Target, a cation transporter from Desulfovibrio (possibly a single domain): MEMLSFARYVRSFIPGRVRVRHPALRKPAVASEARMRLEGMRGIQSVEVNTETGSALILYNAKELTQDELIAEGVVWARWLNTKG

Starting binder, a nanobody of 118 residues: QVQLVESGGGLVQAGGSLRLSCAASRSNIKINAMGWYRQAPGKQRELVADITRRGLAFYADSVKGRFTIARDNAKNTAYLQMNSLKPEDTAVYYCNAFTLESGDKYLWGQGTQVTVSS

The two are predicted to dock like this:
Amino acid sequence: MEMLSFARYVRSFIPGRVRVRHPALRKPAVASEARMRLEGMRGIQSVEVNTETGSALILYNAKELTQDELIAEGVVWARWLNTKG
Amino acid sequence: QVQLVESGGGLVQAGGSLRLSCAASRSNIKINAMGWYRQAPGKQRELVADITRRGLAFYADSVKGRFTIARDNAKNTAYLQMNSLKPEDTAVYYCNAFTLESGDKYLWGQGTQVTVSS
């Protein structure tokens, strides 16, 4: 079974700002856990989750997190979100 | 070109512990994330644990608090410490890796059997 890539969930991505959409984020418990864990990560400045759309806006310090590191983090996050779906 | 080599499986009594290892065949390639999936007979393969190069770890609910994933970035090796094992943990455990430095971005190990007897 091929693993889903992070890219299919990305709505916009520029240095310091990424917006993603995933159906599991429409569940309040999942959104709350994702926000809490992301906000605790080094380099993440803020996380806003809209449970009506399943969208998350993540602001991050691009000097602490490279694009490649964020993509790798996103792959792992997508795998976890898929278990909640 | 890059292969994952798994070790550490075996037979253990319920309540016991095992430590799985997964090493990439090359240490000079950046492995962005490593993880473990498991598959029991007749069931679908399921995520057990994932860890990023920065040390962010995720666990399936069924193993949280009992299993710990770690990695050694210099050796491109991941470890899964499995404590308080239950018969329900019996499965073939597959290492998985994600790398942006290979044409095949997702790599899989051959699998190692873990059997937990009651």

The site was mostly helical, centred on the target's stretch from D68 to K84 and flanked by its E33, R37 and nearby loops. It mixed hydrophobic side chains, such as V75, V76, W77 and W80, with charged ones, such as E73 and R79. The nanobody approached mainly through CDR2 and CDR3, with framework support. Its numbering here is sequential and follows no antibody scheme. All structures and binding outcomes were predicted by computer, and none was measured.

## Round 1: L100Y

The binder's L100, in CDR3, lay against the target's D68 and I71. Introducing L100Y was predicted to impair binding severely. No reliable binding mode emerged, perhaps because a large, flat ring could not fit where the branched leucine had.

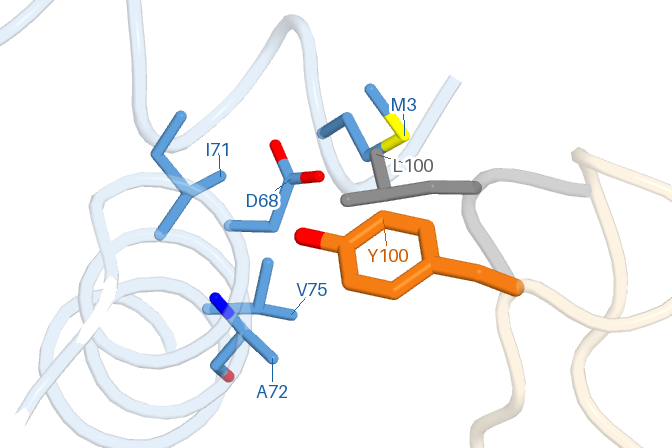
L100Y near target D68, I71, A72 and V75, with the old side chain gray, the new one orange and target residues blue. In every panel, a dashed line is a polar contact in that particular model; the description keeps to bonds found in a majority of the models.

## Round 2: F58E

In CDR2, F58 nestled among the target's R37, V76, W77 and W80. F58E gave a greatly compromised predicted affinity, and the model could not place the variant with confidence. Glutamate might in principle pair with that arginine, but it probably could not replace a ring against valine and tryptophans.

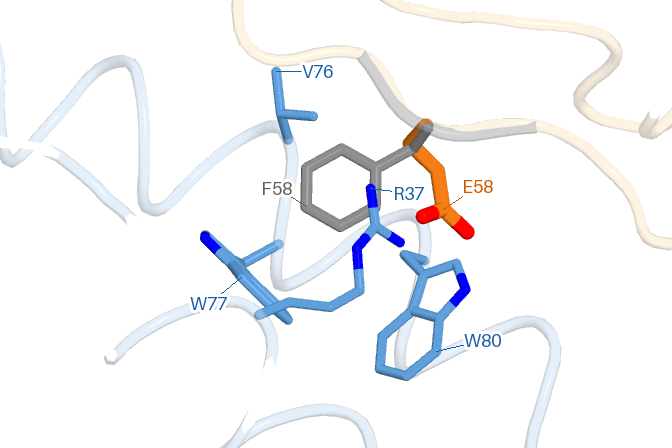
F58E laid onto the earlier design's pose, with target R37, V76, W77 and W80.

## Round 3: Y106D

Y106, in CDR3, rested on M3 near the target's N-terminus. The Y106D variant was predicted to bind far less tightly than the running best. Its placement was uncertain; aspartate may have been too short to make any contact in exchange for the one lost.

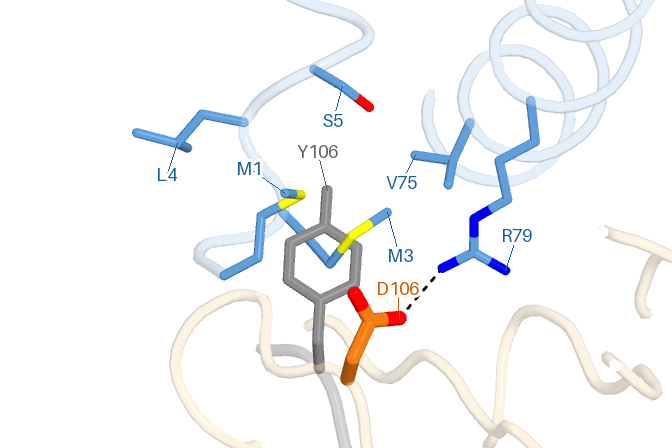
Y106D with target M1, M3, L4, S5, V75 and R79.

## Round 4: L56K

The CDR2 residue L56 sat against the target's M41, E73 and W77. Set against the running best, L56K was far inferior in predicted binding and yielded no dependable complex. Although the target's E73 offered an opposite charge, the methionine and tryptophan probably favored a compact, nonpolar neighbor.

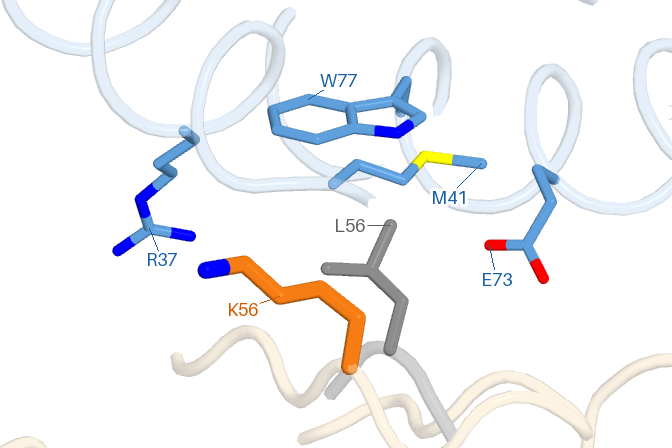
L56K with target R37, M41, E73 and W77.

## Round 5: F58D/Y59W

This round changed F58, which lay among the target's R37, V76, W77 and W80, and its CDR2 neighbor Y59, which only grazed target W80. Together the changes sharply impaired predicted binding, leaving no trustworthy structure. Losing the phenylalanine could have been enough, as round 2 suggested, but the two effects were not separated.

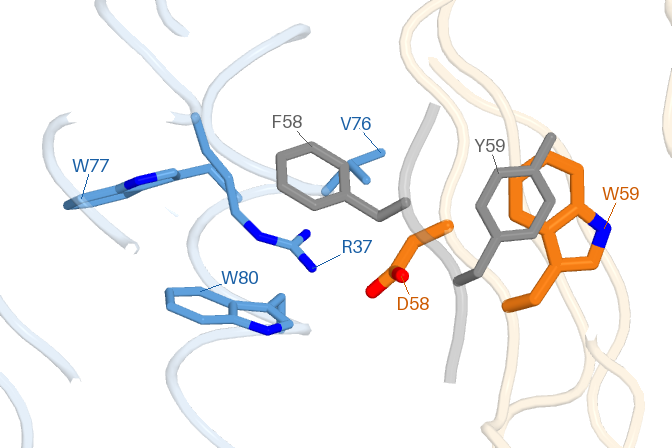
F58D/Y59W with target R37, V76, W77 and W80.

## Round 6: F58Q

F58Q put a neutral amide in place of the ring beside the target's V76, W77 and W80. Predicted affinity was badly compromised, and the model settled on no clear arrangement. Since glutamine is uncharged, negative charge alone was unlikely to explain the earlier losses here.

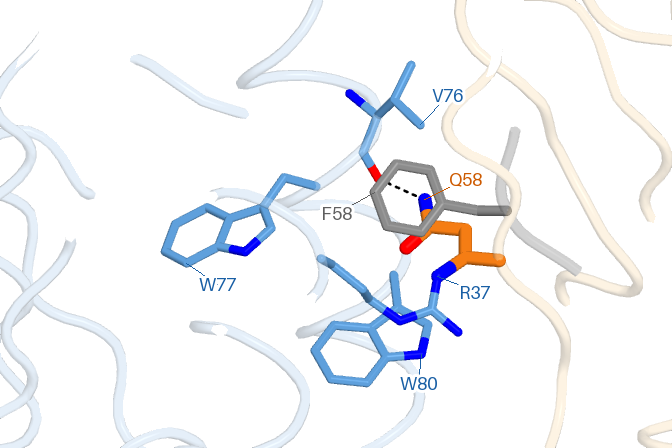
F58Q with target R37, V76, W77 and W80.

## Round 7: F58S

F58S offered a small hydroxyl to the same target patch of R37, V76, W77 and W80. The variant was expected to bind much less tightly than the running best, again without a reliable structure. Polar replacements of differing size and charge had fared alike, pointing to a need for the ring's broad nonpolar surface.

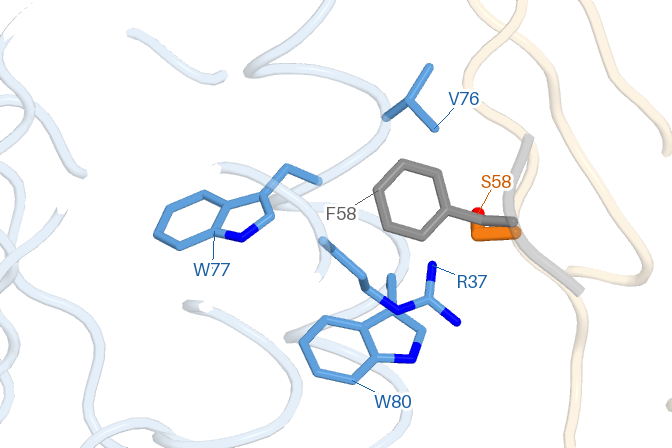
F58S with target R37, V76, W77 and W80.

## Round 8: L100K

L100K placed a positive charge where leucine had met the target's D68 and I71. Its predicted binding was far inferior to that of the running best, and its position on the target was unresolved. A possible salt bridge to the aspartate apparently did not compensate. Taken with L100Y, this suggested that leucine's size and nonpolar character both mattered.

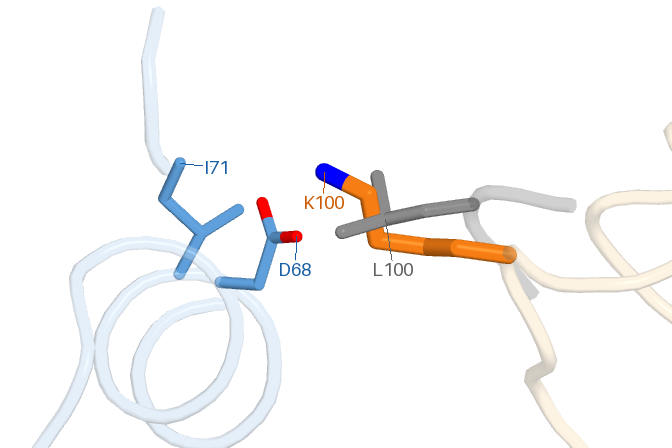
L100K with target D68 and I71.

## Round 9: K105R

K105, in CDR3, had no stable contact with the target. K105R improved predicted binding and became the running best. The arginine made no lasting contact either. Elsewhere, the binder's R54 gained salt bridges to target E69 and E73, and its F98 reached target L4, while its T52 lost a hydrogen bond to target E73. Any benefit was presumably indirect, and the contacts did not show how it arose.

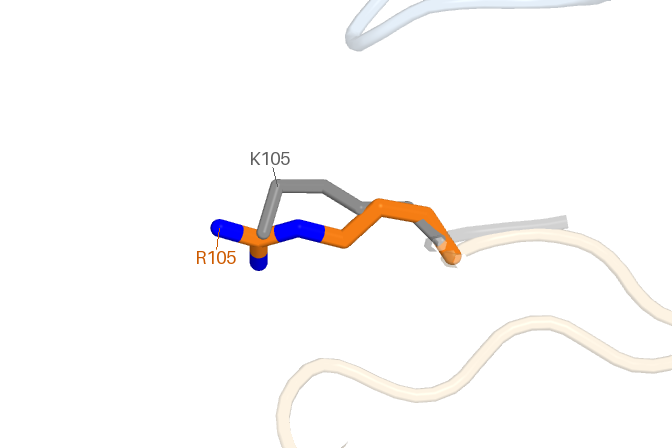
K105R, with no target residue close enough to be drawn.

## Round 10: F98Y

The CDR3 ring of F98 lay on the target's L4, I71, A72 and V75. F98Y gave a severely compromised predicted affinity and no convincing complex. The added hydroxyl may have been crowded, or buried without a partner, among these nonpolar residues.

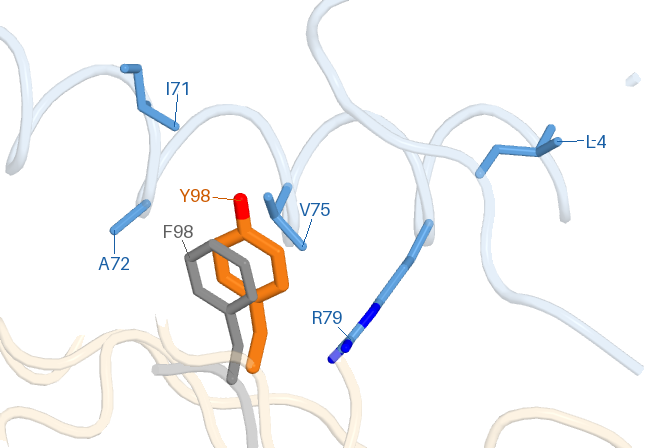
F98Y with target L4, I71, A72, V75 and R79.

## Round 11: S102G

S102, also in CDR3, made no persistent contact with the target. The S102G variant was predicted to bind about as tightly as the running best and was not kept. Glycine likewise stayed clear of the target. Shifts elsewhere, including a salt bridge from binder K30 to target D68 and a hydrogen bond from binder Y106 to target S5, brought no net benefit.

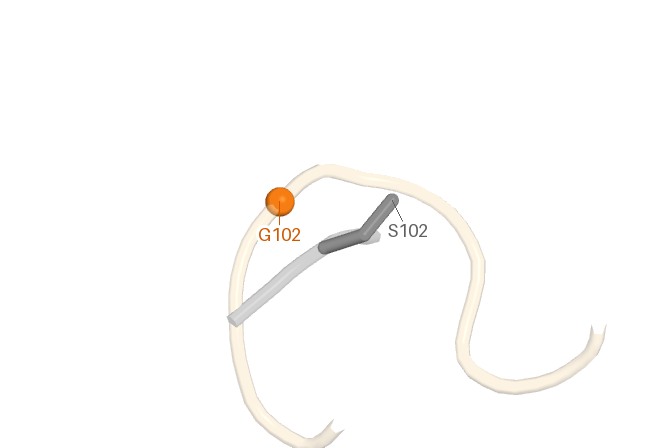
S102G, with no target residue close enough to be drawn.

## Round 12: D104A/Y106E

In CDR3, D104 had no regular target partner, while Y106 now leaned on target E2 and hydrogen-bonded to the backbone of target M3. Set against the running best, D104A/Y106E was superior in predicted binding, and both changes were carried forward.

A104 only brushed target M3. E106 formed a salt bridge with target R79, despite lying near the like charge of target E2. The binder's T52 regained its hydrogen bond to target E73, while its R54 lost the bridge to target E69 and its F98 left target L4 and I71. Glutamate may have reached an arginine that the shorter aspartate of round 3 could not. However, D104A also removed a nearby negative charge and K105R was now present, so the credit could not be assigned.

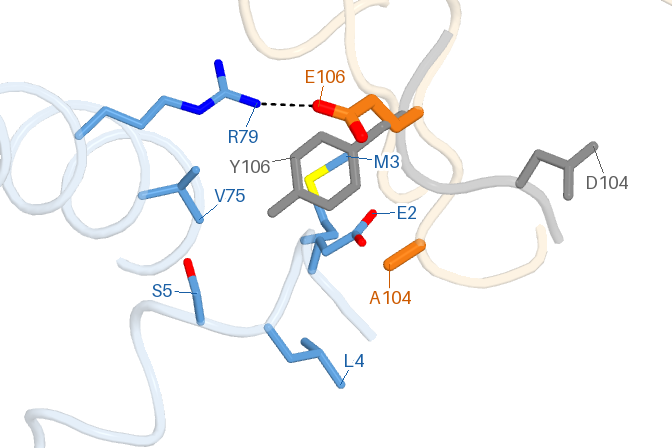
D104A/Y106E with target E2, M3, L4, S5, V75 and R79.

## Round 13: R54N

R54, in CDR2, formed a salt bridge with target E73, lay along target L65 and E69, and hydrogen-bonded to the backbone of target R42 despite their like charges. R54N greatly impaired predicted binding. Asparagine scarcely reached the target's R42, L65 and E73, and binder L56 lost contact with that glutamate. Arginine's length and charge probably both counted.

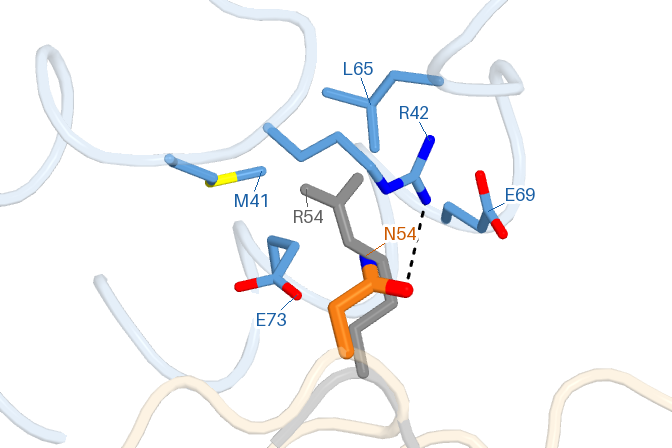
R54N with target M41, R42, L65, E69 and E73.

## Round 14: Y59K

Y59, in CDR2, made only glancing contact with target W80. With Y59K, predicted affinity was conserved, and the running best stayed unchanged. Lysine touched the tryptophan just as lightly, suggesting that this side chain contributed little.

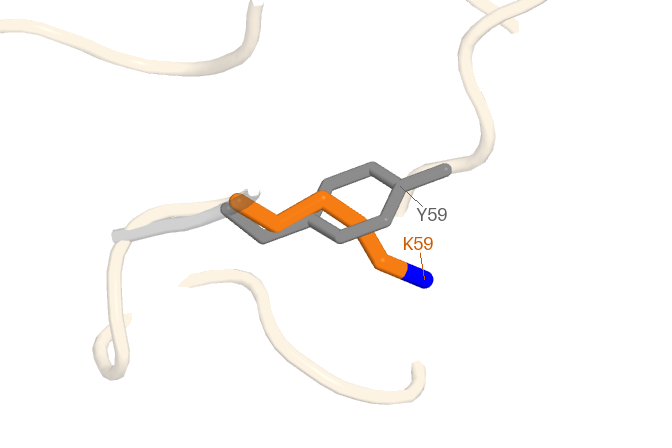
Y59K, with no target residue close enough to be drawn.

## Round 15: N96I

N96, at the base of CDR3, hydrogen-bonded to target R79. The N96I variant was predicted to bind less tightly than the running best. Isoleucine, whose side chain cannot accept a hydrogen bond, hardly touched the arginine. Binder Y37 also lost its hydrogen bond to that residue, and binder R54 drew away from target L65 and E69. The target's R79 seemed to need polar partners.

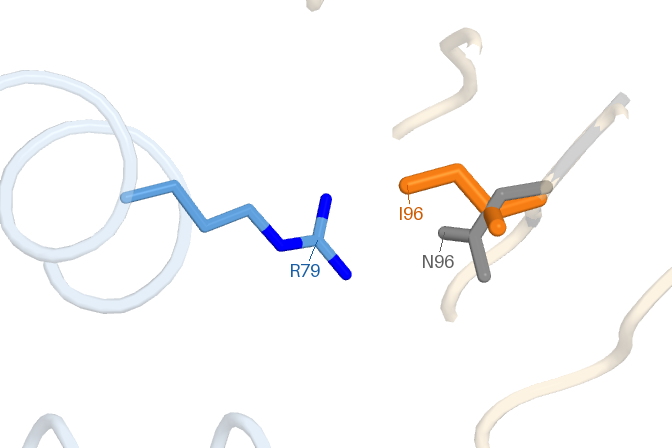
N96I with target R79.

## Round 16: T52N

In CDR2, T52 hydrogen-bonded to target E73 and fitted against both it and target V76. Compared with the running best, T52N was far inferior in predicted binding, with no secure placement. Asparagine can also donate hydrogen bonds, so the likelier problem was losing threonine's compact shape and methyl group.

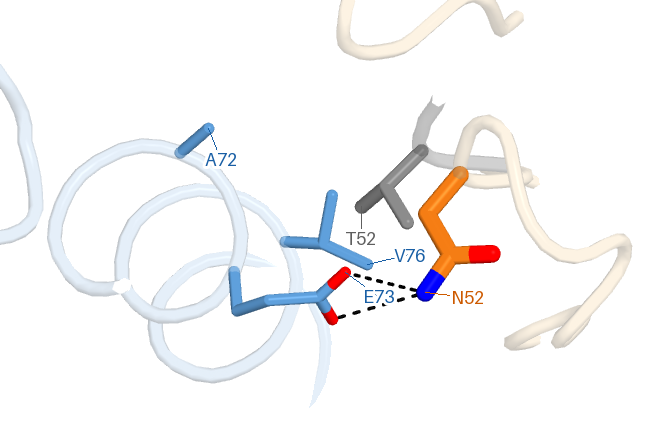
T52N with target A72, E73 and V76.

## Round 17: L56F

L56F put an aromatic ring where leucine had contacted the target's M41, E73 and W77. The change strongly impaired predicted binding. Of those partners, phenylalanine kept only the methionine, and binder R54 lost contact with target E69. Alongside L56K, this implied that the spot required leucine's shape as well as its hydrophobicity.

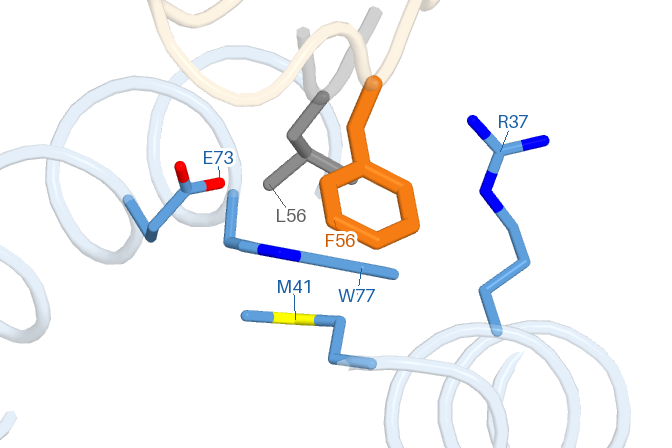
L56F with target R37, M41, E73 and W77.

## Round 18: A33V

The binder's A33, in CDR1, just reached target V76. A33V gave an improved predicted affinity and became the running best. Valine packed against target A72 and V76, while binder T52 gained contact with the former and binder L56 with the latter. Its extra methyl groups probably filled a gap beside the helix. That apparently outweighed losses elsewhere, including the hydrogen bond from binder T52 to target E73 and the contact of binder L47 with target T83.

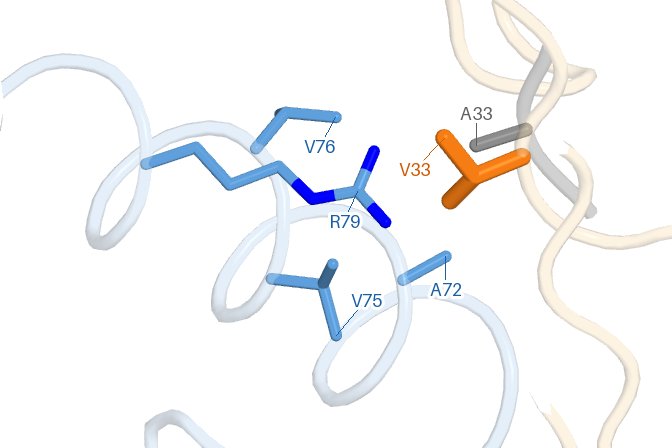
A33V with target A72, V75, V76 and R79.

## Round 19: D50W/R54A

In CDR2, D50 touched target V76 and formed a salt bridge with target R79, while R54 engaged the target's R42, L65, E69 and E73. The D50W/R54A variant was predicted to bind far less tightly than the running best and had no credible bound structure. Both salt bridges were forfeited and a bulky ring was added. Shortening R54 had already been costly, so the effect of D50W alone remained unknown.

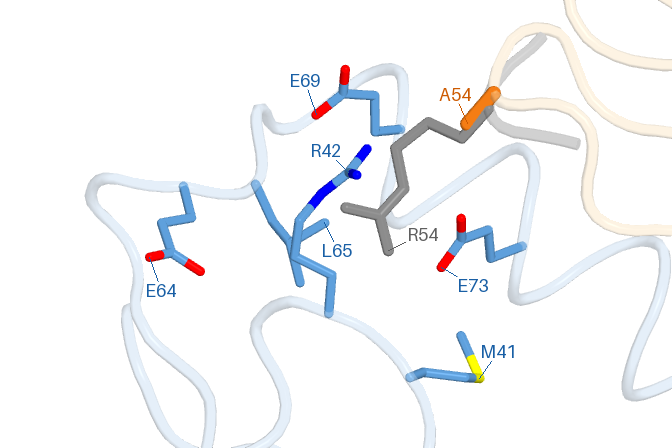
R54A laid onto the earlier design's pose, with target M41, R42, E64, L65, E69 and E73.

## The final design and what the target favored

The best design overall, from round 18, carried A33V/D104A/K105R/Y106E: QVQLVESGGGLVQAGGSLRLSCAASRSNIKINVMGWYRQAPGKQRELVADITRRGLAFYADSVKGRFTIARDNAKNTAYLQMNSLKPEDTAVYYCNAFTLESGARELWGQGTQVTVSS

Its modelled interface was confident, and its predicted binding was far better than that of the starting nanobody.

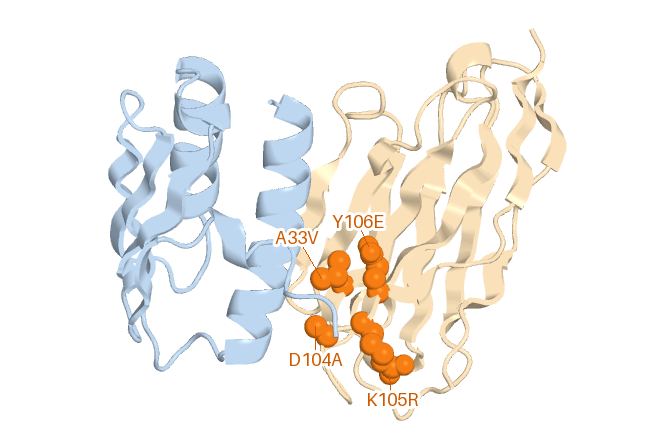
The whole final complex, with the target pale blue, the binder pale orange and the side chains that differ from the start as orange spheres.

The predictions favored close-fitting side chains along the target's helix. On the binder, that meant phenylalanine at 58 against target V76, W77 and W80, leucine at 56 against target M41 and W77, phenylalanine at 98 against target V75, and leucine at 100 against target I71. Valine at 33 and threonine at 52 completed the packing over target A72 and V76.

Around this core, they favored long, positive R54 on the binder for target E73, and polar or acidic partners for target R79, supplied by the binder's Y37, D50, N96 and E106. Of those partners, only N96 was shown to matter by a single change from the running best that left a modelled complex. Binder K30, D61 and K64 formed salt bridges with target D68, K84 and E33 respectively, but went untested, and binder positions 59 and 102 tolerated the single changes tried.

The predictions argued against polar replacements at binder position 58, lysine or a ring at 56 or 100, a hydroxyl on F98, asparagine at 52, a shorter residue at 54, isoleucine at 96 and aspartate at 106. They favored keeping the existing core and adjusting positions where contact was light or absent.